The target is a TetR/AcrR family transcriptional regulator from Bacillales.

Target sequence: MNNEKSNNPISIRSRKWIIDALLKLMEEKPYDKISIKEISDRAGLVRKTFYRNFESKEDVLYEYITELMKEAEKAFEALDSLTPYSMSYAYFEFWHEHVDFLRLIHKNNLFIIILKHLEKYAPTVFVKFKAHVMKDFDDTFLKYYNEFHSAGIWHMLEKWIASGAQETPKQLAQIYSDISLNKPHLKI

Starting minibinder sequence: MLEFLIEDEEELKNPDEKRFVRLFMRAYRSGVKGAGGKKTEEEIEQIMIDGFYLLLQVFLFLIAQ

None of these binders has been made or tested, so every structure and binding effect here is a prediction.

How would binding shift with tyrosine in place of Gln65, the binder's last residue, whose contacts are unknown because the starting design cannot be placed reliably on the target?

It would likely weaken. The variant has no dependable placement either, so contacts cannot explain the decline. Gln65 stays.

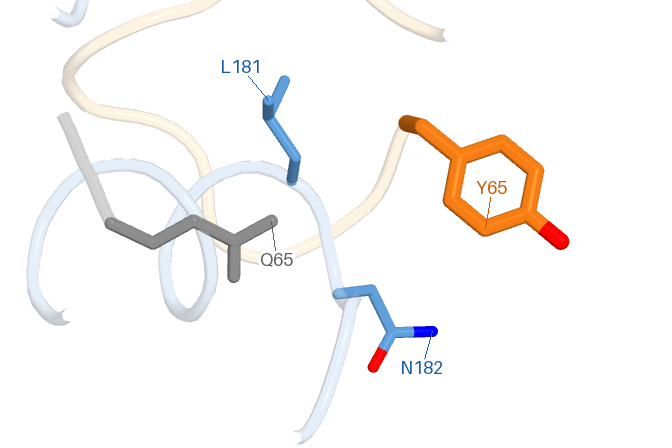
Tyrosine in place of Gln65 near target Leu181 and Asn182, with the old binder overlaid on the new pose, the old side chain gray, the new one orange and target residues blue. Each close-up shows one of several predicted models, with close polar atoms joined by dashes; some don't hold up in repeat predictions, and the text doesn't count them.

Does the binder do better or worse with lysine in place of Arg19, a second-helix residue with no established partners?

Neither; predicted binding is about the same. The mutation keeps a long, positively charged side chain, and the binder's position remains uncertain. Arg19 is retained.

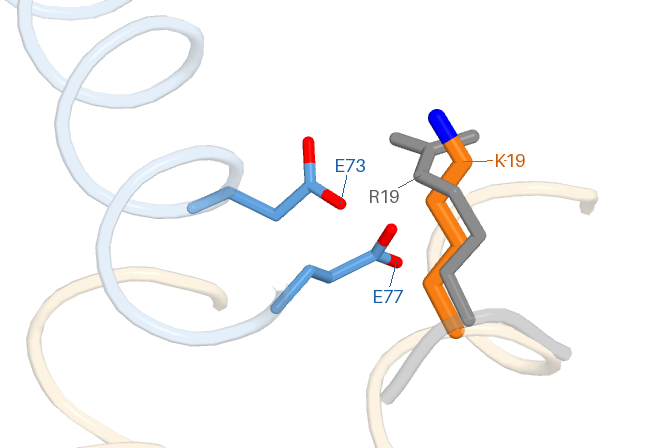
Lysine in place of Arg19, with target Glu73 and Glu77.

Is the binder stronger with asparagine in place of Phe59 and phenylalanine in place of Leu60, third-helix neighbors whose contacts are also unresolved?

No, it is predicted to be weaker. Losing a hydrophobic ring or adding bulk beside it could be responsible, but the mutations come together and there is no trustworthy structure to consult. Both are dropped.

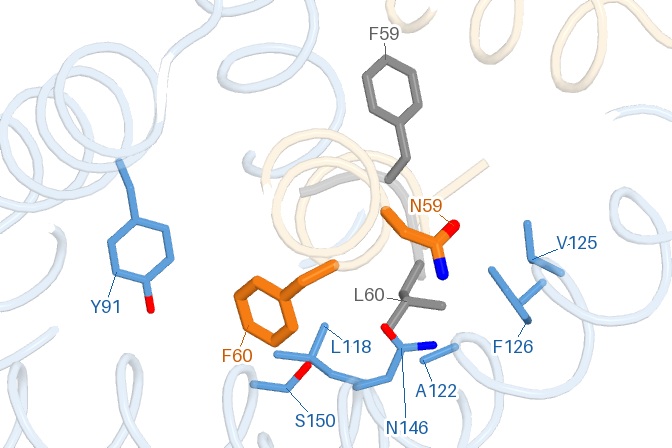
Asparagine in place of Phe59 and phenylalanine in place of Leu60, with the old binder overlaid on the new pose near target Tyr91, Leu118 and Phe126.

What happens to affinity with threonine in place of Asp50, in the binder's third helix and so far without known contacts?

Predicted affinity increases. The binder now takes a well-defined position, with Thr50 against target Tyr176 and Ser180. A small, neutral side chain with a methyl group probably tolerates burial here better than a carboxylate, which is costly to strip of water. This becomes the best design so far.

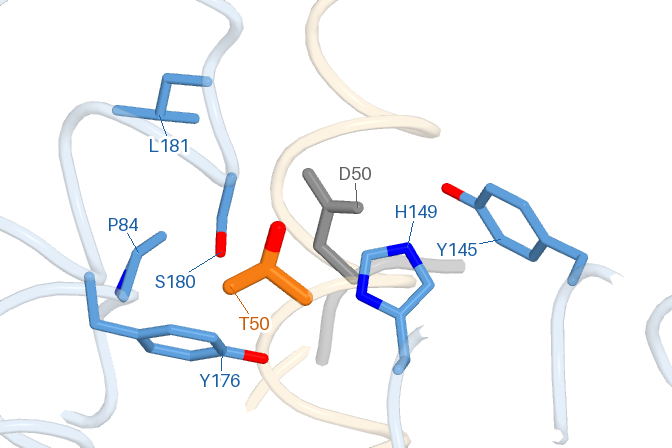
Threonine in place of Asp50, with target Pro84, Tyr176 and Ser180.

What would you anticipate from leucine in place of Phe24, which reaches from the binder's second helix to target Phe129?

A predicted improvement. Leu24 still meets Phe129, while its surroundings rearrange. Binder Asp8 takes over the salt bridge to target Lys128 from binder Glu17, which gains a hydrogen bond to the backbone of target Thr124. Binder Phe20 trades target Phe129 for Val125. The smaller side chain may let the helices settle more comfortably, and Leu24 is carried forward.

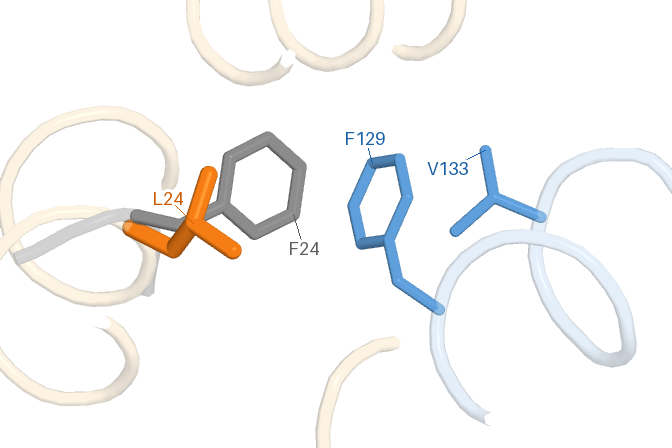
Leucine in place of Phe24, with target Phe129 and Val133.

Binder Leu23 touches target Phe76 and Glu77, while binder Leu54 sits among target Met87, Ser88, Tyr91 and Tyr176. Is phenylalanine in place of Leu23, together with lysine in place of Leu54, a gain, a loss or a wash?

A large predicted loss, and the binder no longer docks convincingly. A charge in a largely hydrophobic pocket is a plausible cause, as is crowding by the new ring; this design cannot separate them. Both leucines stay.

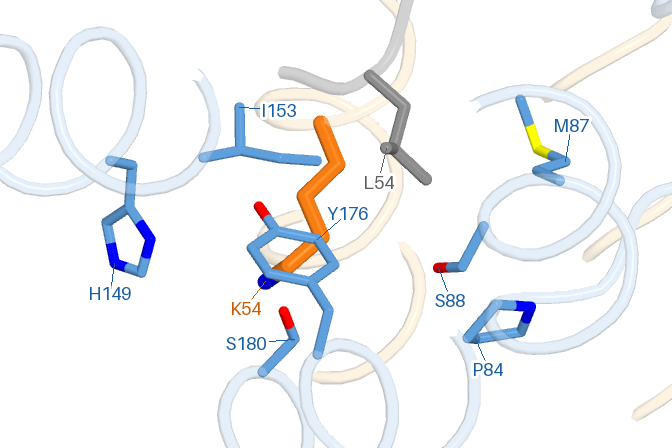
Lysine in place of Leu54, overlaid on the earlier design's pose near target Met87, Ser88 and Tyr176.

How would binding respond to leucine in place of Asp8, the residue in the binder's first helix that forms a salt bridge with target Lys128?

It would probably strengthen greatly. Leu8 gives up the charge pair but still lies against Lys128, whose long hydrocarbon stem likely suits a nonpolar partner. Binder Met1, Leu5 and Leu12 also gain contacts with target Val133, Phe129 and Thr124, respectively, suggesting that this whole end fits better. Leu8 joins the best design so far.

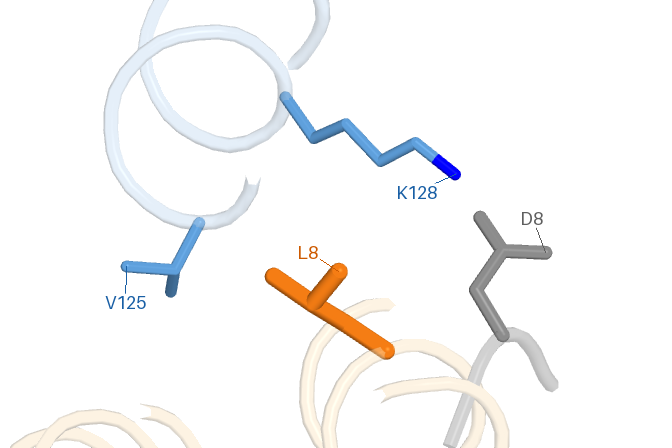
Leucine in place of Asp8, with target Val125 and Lys128.

Is binding better or worse with glutamate in place of Gly34, which lies in the binder's second helix and has no consistent contact with the target?

Neither; it is computed to be about the same. Glu34 only grazes target Thr83, and probably points mostly into water at the edge of the interface. Gly34 remains.

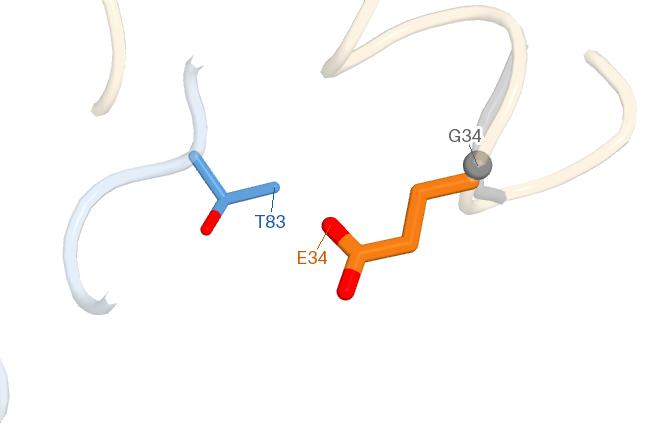
Glutamate in place of Gly34, with target Thr83.

Does the binder grip more tightly with aspartate in place of Phe61, which rests on target Ile65, Met69, Ile114 and Leu118 from near the end of the third helix?

No, modelled binding is weaker. Asp61 hydrogen-bonds to target Thr66 and still touches Met69 and Leu118, but loses both isoleucines. The new bond apparently cannot pay for replacing a ring with a charge in a hydrophobic patch. Phe61 is kept.

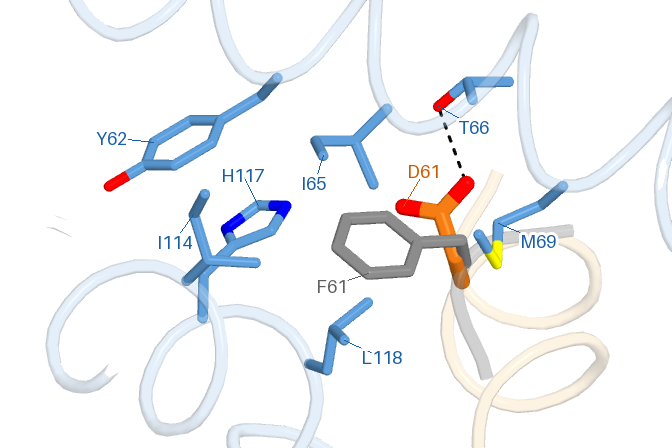
Aspartate in place of Phe61, with target Ile65, Thr66, Met69, Ile114 and Leu118.

What is the effect on affinity of proline in place of Leu23, which now contacts target Phe76, Glu77 and Leu82 from the binder's second helix?

Predicted affinity falls sharply, and the binder loses its defined position. Proline lacks the backbone hydrogen needed in the middle of a helix, so it probably distorts this one while also removing leucine's packing. The mutation is discarded.

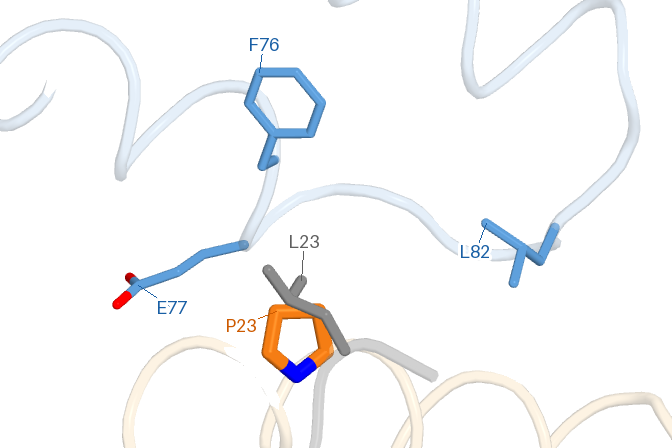
Proline in place of Leu23, with target Phe76, Glu77 and Leu82.

What would you expect from proline in place of Gly51, which just brushes target Met87 from the binder's third helix?

Essentially no change in predicted binding. Pro51 makes fuller contact with Met87, and binder Leu54 reaches target Ile153, but binder Ile49 loses target Val133 and Met134. Gains and losses may cancel, and this helical site appears to tolerate proline. The best design so far keeps Gly51.

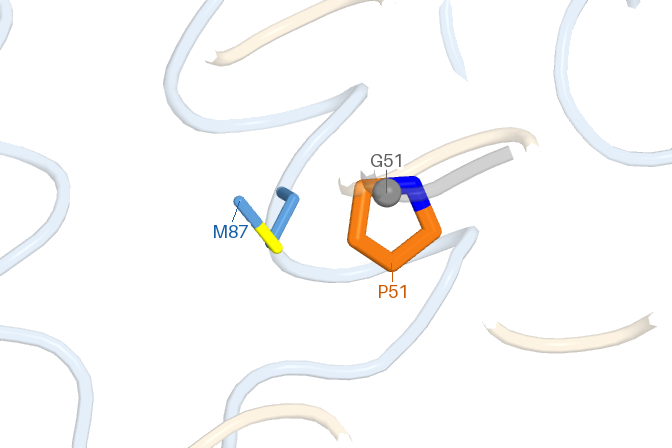
Proline in place of Gly51, with target Met87.

Binder Gly31, in the second helix, has no regular partner, and binder Gly51 skims target Met87. Is isoleucine in place of Gly31, combined with proline in place of Gly51, a gain, a loss or a wash?

A predicted gain. Ile31 rests against target Pro84, Pro51 against target Met87, and binder Ile47 picks up target Leu181. Since proline alone changes little, isoleucine's added hydrophobic contact probably makes the difference, though it may depend on the proline. Both mutations are carried forward.

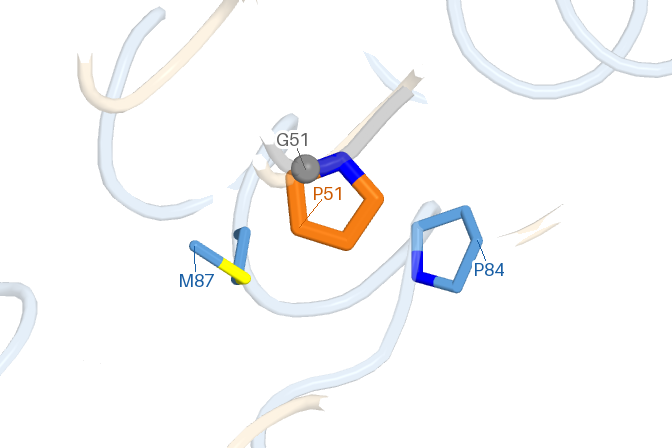
Proline in place of Gly51, with target Pro84 and Met87.

How would binding change with tryptophan in place of Phe61, the binder's ring among target Ile65, Met69, Ile114 and Leu118?

It would probably not shift. Trp61 keeps those partners and adds target Tyr62 and His117. The patch seems to have room for a larger ring, but phenylalanine may already supply most of the useful burial. Phe61 stays.

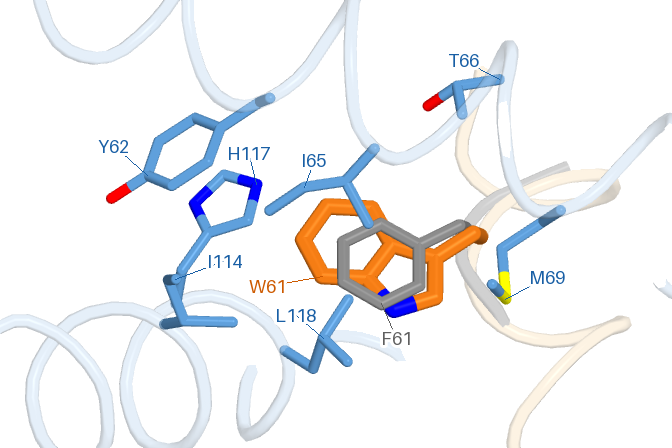
Tryptophan in place of Phe61, with target Tyr62, Ile65, Met69, Ile114, His117 and Leu118.

Would a design with alanine in place of Leu54, the binder residue lodged among target Met87, Ser88, Tyr91 and Tyr176, bind better or worse?

Far worse, according to the prediction. Ala54 makes only faint contact with target Phe76 and Tyr91. Binder Thr50 loses its hydrogen bond to target Ser180, as does binder Gln57 to the backbone of target Ser150. A methyl group likely leaves the pocket underfilled and unsettles its neighbors. Leu54 is retained.

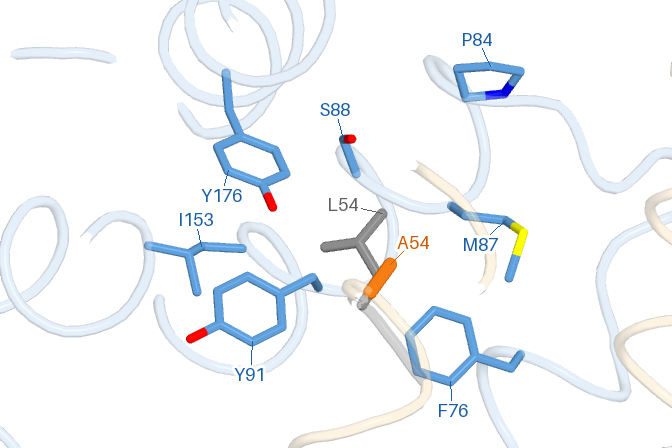
Alanine in place of Leu54, with target Phe76, Met87, Ser88, Tyr91 and Tyr176.

Is the binder stronger with isoleucine in place of Val21, which touches target Val125 from the second helix, and lysine in place of Leu54, in that same pocket?

No, it is predicted to be much weaker. Ile21 still meets Val125, and Lys54 keeps leucine's partners while adding target Ile153 and a hydrogen bond to target Ser88. Burying a charge is a likelier cause than the conservative change at position 21, although neither mutation is tried alone. Neither is kept.

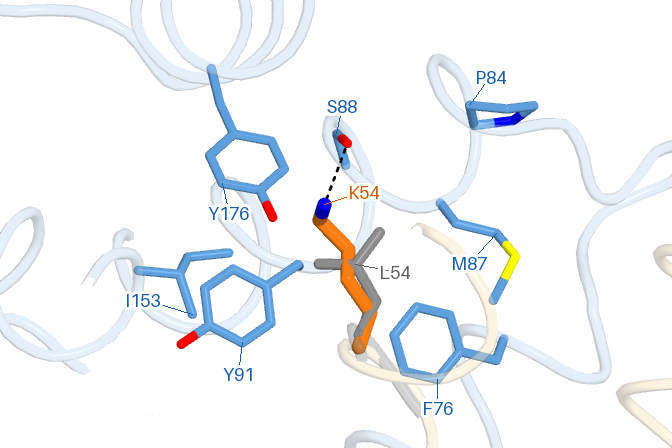
Lysine in place of Leu54, with target Met87, Ser88, Tyr91, Ile153 and Tyr176.

How is affinity affected by methionine in place of Phe20, which leans on target Val125 from the binder's second helix?

There is no discernible effect on computed affinity. Met20 covers the same valine, suggesting that this contact does not require an aromatic ring. Phe20 remains.

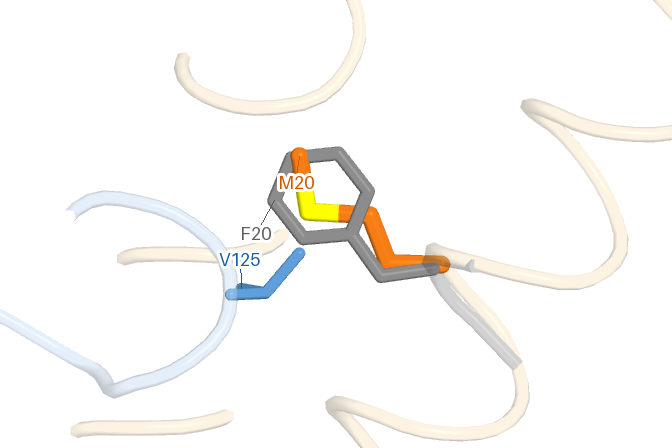
Methionine in place of Phe20, with target Val125.

The best design overall has leucine in place of both Asp8 and Phe24, isoleucine in place of Gly31, threonine in place of Asp50 and proline in place of Gly51. It is predicted to bind far better than the start, through a well-defined interface.

Final sequence: MLEFLIELEEELKNPDEKRFVRLLMRAYRSIVKGAGGKKTEEEIEQIMITPFYLLLQVFLFLIAQ

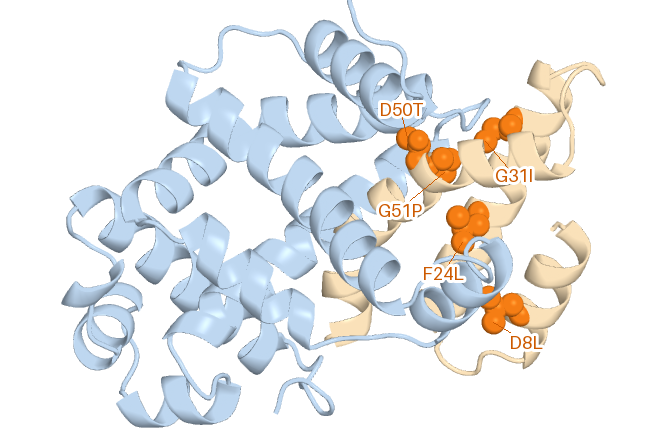
The whole final complex, with the target pale blue, the binder pale orange and the side chains that differ from the start as orange spheres.

For this target, the predictions favor a largely hydrophobic interface built around the binder's third helix. Binder Leu54 fills the pocket lined by target Met87, Ser88, Tyr91 and Tyr176. Binder position 61 suits an aromatic ring, phenylalanine or tryptophan, against target Ile65, Met69, Ile114 and Leu118. Neutral threonine suits binder position 50, where it can hydrogen-bond to target Ser180.

On the binder's other helices, the predictions favor leucine at position 8 against target Lys128, at 23 against target Phe76 and Glu77, and at 24 against target Phe129. Binder Ile31, paired with Pro51, extends the packing over target Pro84 and Met87. Binder positions 20 and 34 tolerate the alternatives tried.

The things to avoid in the binder are aspartate at 8, 50 or 61, a very small side chain or probably a charged one at 54, and proline at 23. An extra hydrogen bond or salt bridge is not expected to make up for a charge where this target prefers nonpolar packing.